Designing a minibinder against a putative addiction module antidote protein

A phenylalanine in a loop near the N-terminus marked this site on a putative addiction module antidote protein from Pseudomonadota. It followed a lysine and an arginine, and beyond it lay helices bearing methionines and acidic side chains.

The target sequence was: MVKISELKRFDMADHLDSEEAIADYLSMILEEDDPEAFIQALGTVARARSMKEIAEKTGLNRESLYKALSGDSSPRYETIAKVVGALGLKIAIVPQTVH

The starting minibinder, 85 residues long, was: DKKIEKFIEKVESELKNSKSNEIEEMLPLSSAIFGIRLNKKDGKRYKLDFFVKAPGDKLSSSILLLIMLIIFKVRRAVRDYFKNQ

The predicted pose of the binder on its target:
Amino acid sequence: MVKISELKRFDMADHLDSEEAIADYLSMILEEDDPEAFIQALGTVARARSMKEIAEKTGLNRESLYKALSGDSSPRYETIAKVVGALGLKIAIVPQTVH
Amino acid sequence: DKKIEKFIEKVESELKNSKSNEIEEMLPLSSAIFGIRLNKKDGKRYKLDFFVKAPGDKLSSSILLLIMLIIFKVRRAVRDYFKNQ
Repeated sequence: MVKISELKRFDMADHLDSEEAIADYLSMILEEDDPEAFIQALGTVARARSMKEIAEKTGLNRESLYKALSGDSSPRYETIAKVVGALGLKIAIVPQTVH
Repeated sequence: DKKIEKFIEKVESELKNSKSNEIEEMLPLSSAIFGIRLNKKDGKRYKLDFFVKAPGDKLSSSILLLIMLIIFKVRRAVRDYFKNQ
């Protein structure tokens, strides 16, 4: 029987070390159509890069940023856009395919 | 896909039915083994930890993305359970 003690601790932050990895992760979450989950994913990414650096780049208070990205709040789009920009990313609007 | 859905359903079932404050589950993923440990705390608090075993400590990009998706789904399922307690 395999014991969990035989497995190595996995920290998502260790694998979010490039813009490509971050974009892949966030894009995967966006496909779930779950706004709360996306906000939480931004929090995970911000912690992976450094909450301090993200706060400095956005001009936002660290505690406010932590709360806003916890997934239990409804941050303003302005906050979301600032965080995405601080991560070196852009939000693009594409049309859905309809007939 | 079905393998992930069954894993999530198993975690959800253990959340509802298990008397233990500690839940551990593992899922083989091709060349890797993925695991979780959930520790229930006082009130609605909990700690959720993730574990992986892979040959040579290497994960392919596809396996890594799969693990990230499973982690997302597990986190959501656990959070939803405790929100509804």

All structures and outcomes here were computed by a structure prediction model, and no binding was measured. The binder's third strand paired with the target loop around F10, while its second helix lay against the target's helices. Each candidate was made from the incumbent, the best design so far, and compared with it. Mutations always refer to the binder.

The first candidate combined F34->K and D49->F. F34 had grazed target L7, and D49 had formed a salt bridge with target R9. The predicted hold on the target loosened greatly. The model could not place this binder reliably. Losing the acidic partner of R9 may have contributed, but the two mutations were not separated.

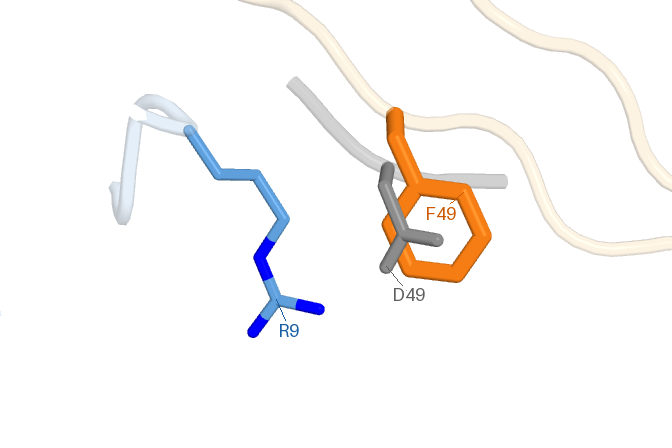
D49->F beside target R9, with the old side chain gray, the new one orange and target residues blue. Dashes in these pictures mark polar contacts in a single prediction; the description keeps to bonds found in a majority of the models.

L59->F, L65->D and R76->Y came next. Loop residue L59 had brushed target F10, helix residue L65 had brushed D24 and M28, and R76 had paired with the target's E32 and D34. The set was a predicted loss for binding. F59 packed against F10 and H15, but D65 found no lasting partner and Y76 only skimmed D34. Removing salt bridges while adding an acid near D24 plausibly outweighed the new packing.

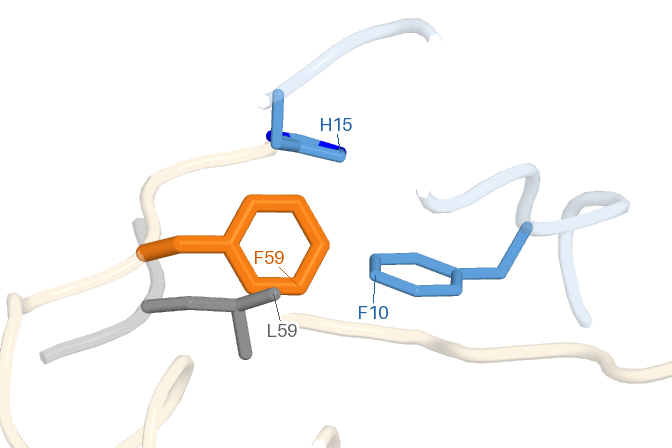
L59->F with target F10 and H15.

Another candidate carried F51->E, L65->G and K83->R. On the third strand, F51 had lain against target I4, L7, K8 and R9; L65 had made only its marginal contacts, and K83 had paired with target E36. The computed outcome for target engagement was a loss. R83 kept its salt bridge, but E51 lost I4 and G65 made no stable contact. Glutamate probably covered the nonpolar patch poorly, and glycine may have weakened the helix.

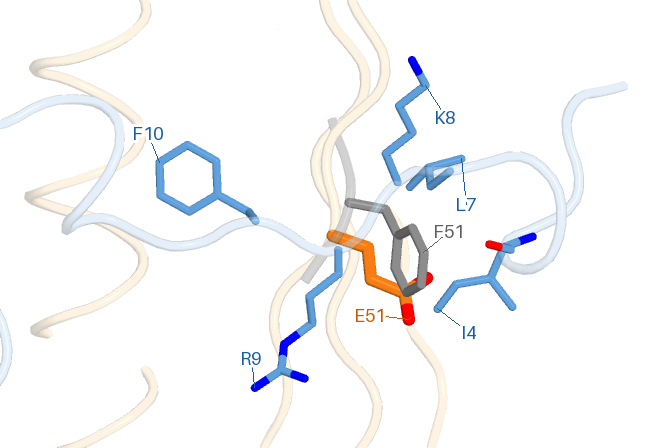
F51->E with target I4, L7, K8, R9 and F10.

F50->E was paired with L69->V. The backbone of F50 had hydrogen-bonded to that of target F10, and L69 had rested on target M28. After these mutations, predicted affinity was much lower. No dependable binding arrangement emerged, leaving the cause open. Glutamate can make the same backbone bond, so disturbed side-chain packing or folding seemed a likelier explanation.

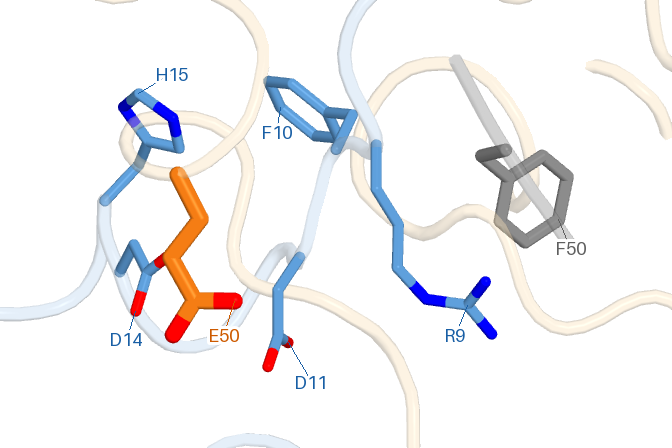
F50->E, laid onto the earlier design's pose, with target R9, F10, D11, D14 and H15.

F34->M, R76->Y and R79->K followed. F34 had grazed target L7, R76 had bridged to E32 and D34, and R79 had paired with E36 and hydrogen-bonded to Q40. Relative to the incumbent, the set was predicted to be roughly neutral for binding. M34 still grazed L7, Y76 lay against Q40, and K79 reached the target's D72 and the backbone of its S70. New contacts may have offset those lost, but the starting design remained the incumbent.

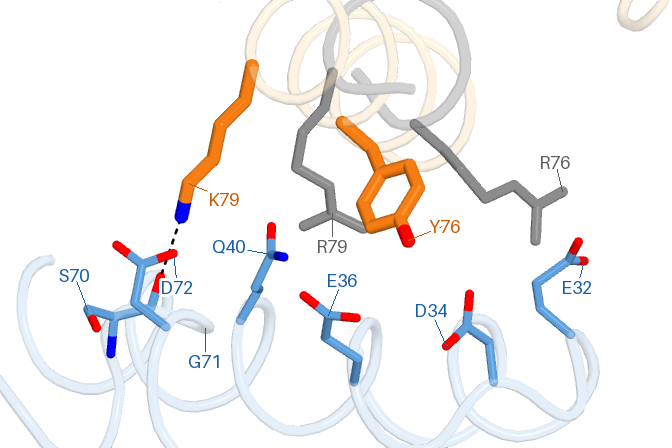
R79->K and R76->Y with target E32, D34, E36, Q40, S70 and D72.

The next candidate brought together M26->V, K53->R and R75->K. On the first strand, M26 had covered target V2, K3, I4 and L7. K53 had leaned on L7, and R75 had been just within reach of target Y25 and T44. The substitutions enhanced predicted affinity, and all three were carried forward. V26 retained V2 and I4, K75 had no regular partner, and R53 kept L7 while adding a salt bridge to target E6. That bridge was a plausible source of the gain, although no mutation was tested alone.

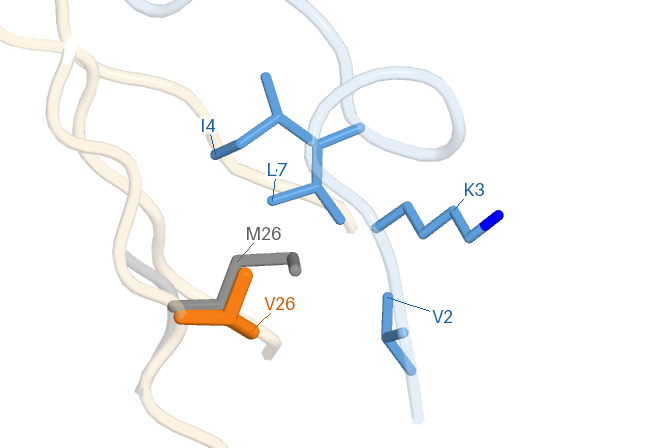
M26->V with target V2, K3, I4 and L7.

L69->W was tried by itself, at the helix position that rested on target M28. The modelled hold on the target tightened, and this candidate became the incumbent. W69 kept M28 and added a hydrogen bond to target E32. Tryptophan probably suited this border between nonpolar and acidic surface because it offers both a broad ring and an NH donor.

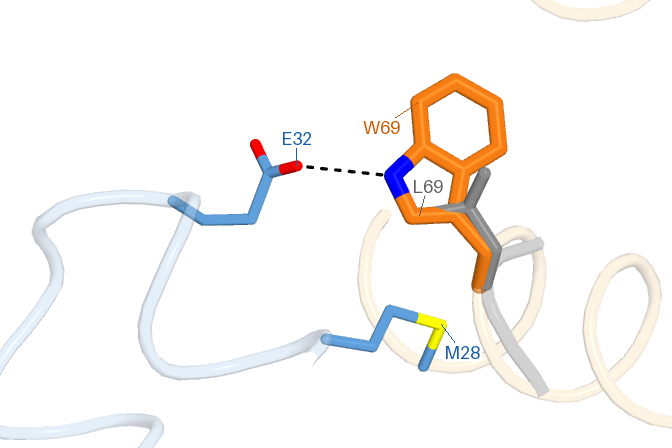
L69->W with target M28 and E32.

R76->N replaced an arginine that had been paired with target E32. It was a predicted loss for binding. N76 only brushed target Q40, and the binder's R79 and K83 lost their bridges to D34 and E36, although K83 found target D72. A short, neutral side chain apparently could not maintain the charge network along this acidic surface.

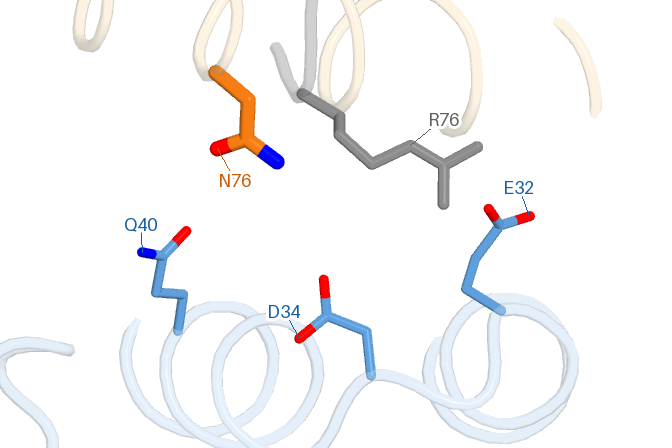
R76->N with target E32, D34 and Q40.

D49->Y, M68->Y and R79->Y were introduced together. D49 had paired with target R9, M68 had nestled among M12, H15 and Y25, and R79 had bridged to D34 and E36. The computed outcome for engagement was a large loss. Y68 packed against M12, L16, Y25 and M28 and hydrogen-bonded to the H15 backbone, while Y49 lay on R9 and Y79 hydrogen-bonded to E36. These contacts apparently could not replace the lost salt bridges, though the bulk of Y68 may also have been unfavorable.

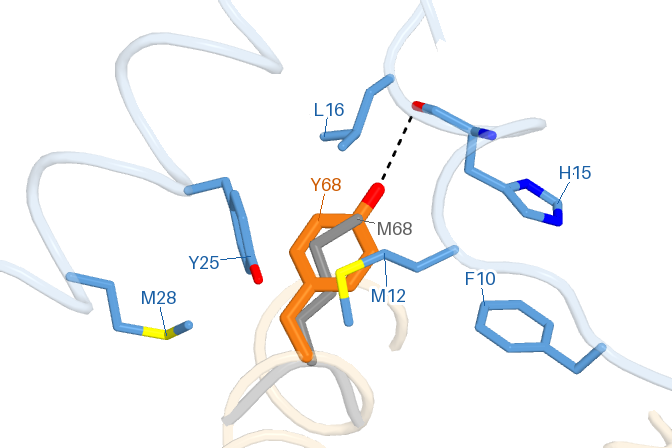
M68->Y with target F10, M12, H15, L16, Y25 and M28.

L59->H altered the loop residue that lightly touched target F10 and H15. Afterward, predicted affinity was about the same, and the incumbent stayed. H59 made no persistent contact, and the binder's D57 and K73 lost bridges to target K8 and E32. The leucine and those two bridges had probably contributed little.

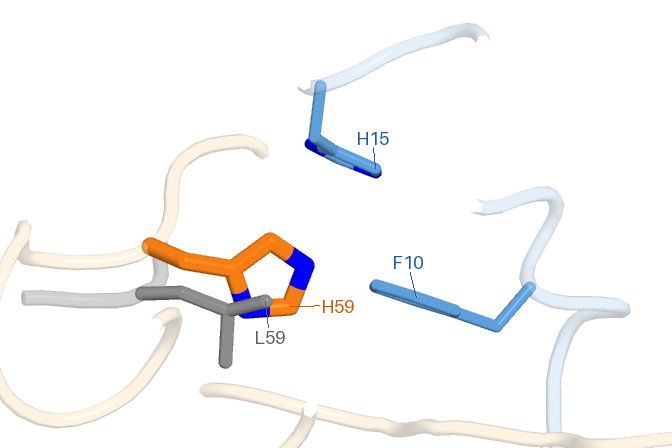
L59->H with target F10 and H15.

F51->Y came with K83->R. F51 had spanned target I4, L7, K8 and R9, and K83 had paired with E36. The pair was judged by the model to be roughly neutral for binding and was not adopted. Both new residues kept the same partners, presumably because the aromatic ring and the positive charge were preserved.

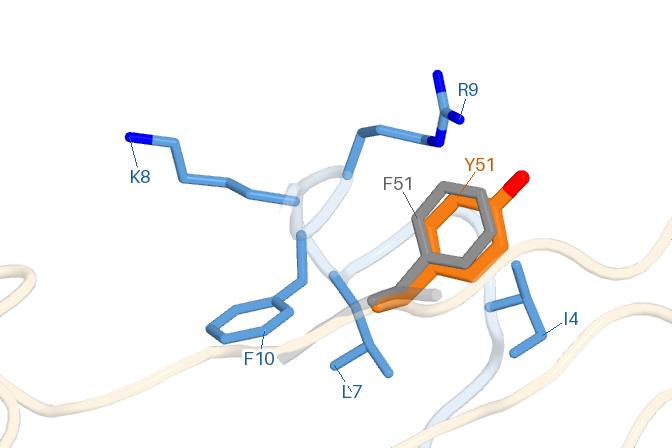
F51->Y with target I4, L7, K8, R9 and F10.

I67->V and F72->R both lay in the second helix. I67 had touched target F10, and F72 had sat against I29, E32 and A37. The substitutions sharply reduced predicted affinity. V67 still touched F10, while R72 kept I29, formed salt bridges with E32 and D34, and lost A37. The likelier culprit was a charge in a partly nonpolar site that suited a ring, though the smaller valine could have shared the blame.

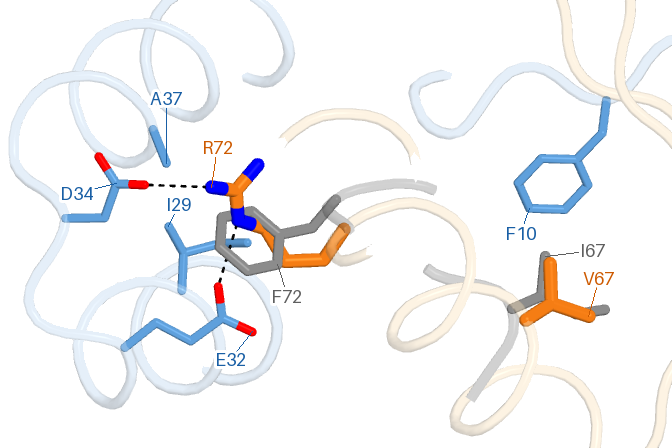
F72->R and I67->V with target F10, I29, E32, D34 and A37.

L59->I was combined with I71->E. L59 had been at the fringe of target F10 and H15, and I71 had packed against F10 and M12. The predicted hold tightened, and both mutations entered the incumbent. I59 settled onto F10 and H15, while E71 kept only M12. Elsewhere, the binder's F50 gained contact with F10 and M68 with M28, although L64 left F10. Repacking around F10 may have helped; the contacts showed no clear benefit from the glutamate.

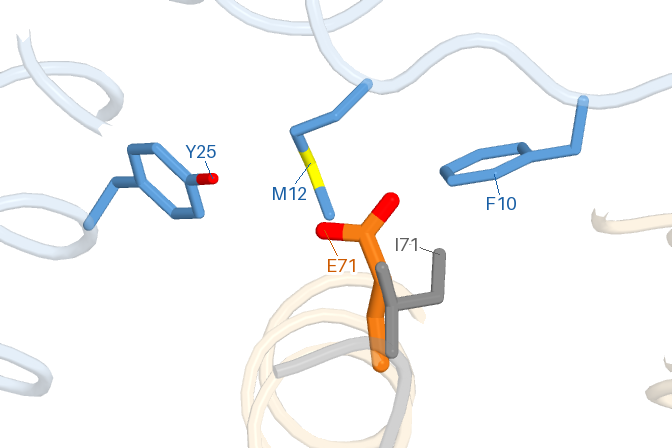
I71->E with target F10, M12 and Y25.

D57->G, W69->L and K83->R formed the next candidate. Loop residue D57 had paired with target K8, W69 had rested on M28, and K83 had paired with E36. The set was computed to be about binding-neutral and was not kept. G57 lost its bridge, while L69 and R83 retained their partners. W69 had already lost its hydrogen bond to E32 in this incumbent, which might explain why returning to leucine seemed to cost little.

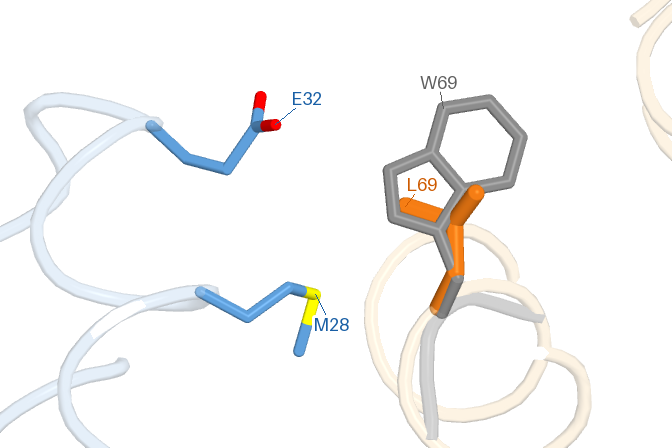
W69->L with target M28 and E32.

V52->I accompanied D57->W. V52 had packed on target F10 and made a backbone hydrogen bond with K8, whose side chain paired with D57. The predicted outcome for engagement was essentially no change, so the incumbent stood. I52 preserved both interactions, W57 found no stable partner, and the binder's R53 lost its bridge to E6. Strand pairing seemed to matter more than these salt bridges.

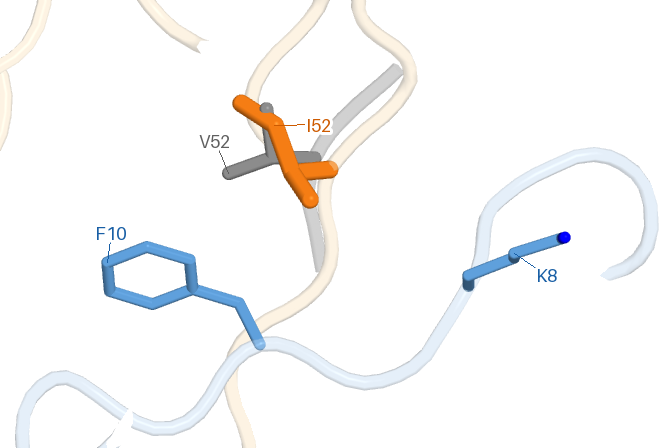
V52->I with target K8 and F10.

I33->L changed a second-strand residue that had covered target V2 and L7. Predicted affinity afterward was about the same, and isoleucine was retained. L33 covered both residues too, suggesting that either branching pattern served at this size.

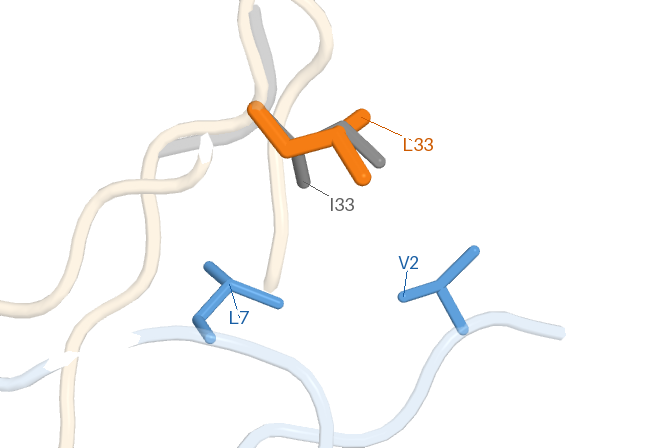
I33->L with target V2 and L7.

I33->A, F51->H and D57->F were then combined. I33 had covered target V2 and L7, F51 had spanned I4, L7, K8 and R9, and D57 had paired with K8. Relative to the incumbent, the set was predicted to be detrimental to binding. A33 hardly reached its partners, H51 kept its neighbors with a more polar ring, and F57 made no lasting contact. Since other candidates had tolerated losing D57, thinner hydrophobic cover at 33 and 51 was the likelier cause.

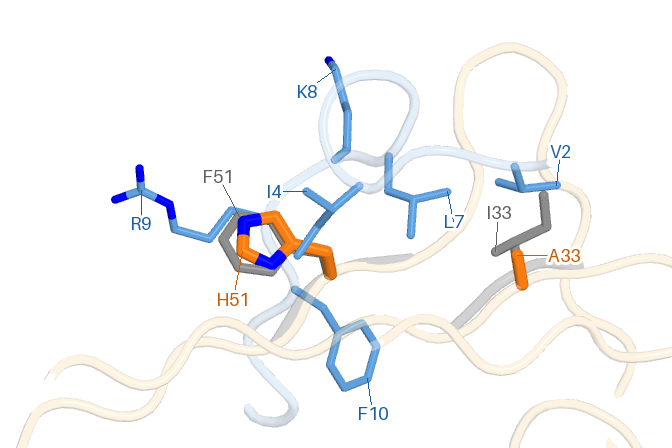
F51->H and I33->A with target V2, I4, L7, K8, R9 and F10.

The best design overall carried M26->V, K53->R, L59->I, L69->W, I71->E and R75->K. It was predicted to bind far better than the start, with a confidently modelled interface.

Its sequence was: DKKIEKFIEKVESELKNSKSNEIEEVLPLSSAIFGIRLNKKDGKRYKLDFFVRAPGDKISSSILLLIMWIEFKVKRAVRDYFKNQ

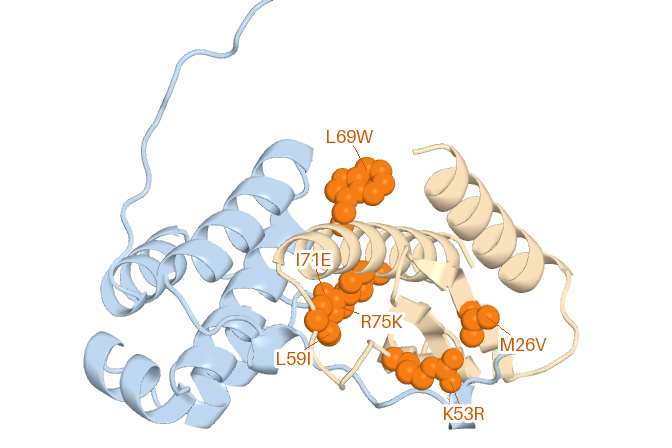
The final complex, with the target pale blue, the binder pale orange and side chains that differ from the start as orange spheres.

The predictions favored a binder strand paired with the backbone of target K8 and F10 through positions 52 and 50, with F50, V52, I59 and I67 gathered around the F10 ring. Over the target's V2, I4 and L7, they favored isoleucine or leucine at 33 and phenylalanine or tyrosine at 51. The best design also set D49 against target R9 and R53 against E6, whereas the bridge from D57 appeared dispensable.

Along the binder helix, the predictions favored M68 against target M12, Y25 and M28, tryptophan or leucine at 69 over M28, and F72 against I29 and A37. Basic side chains at 76, 79 and 83 complemented the target's E32, D34 and E36. The changes to avoid were asparagine at 76 and, less certainly because they came with other mutations, aromatics at 49, charges at 50, 51 or 72, histidine at 51 and alanine at 33.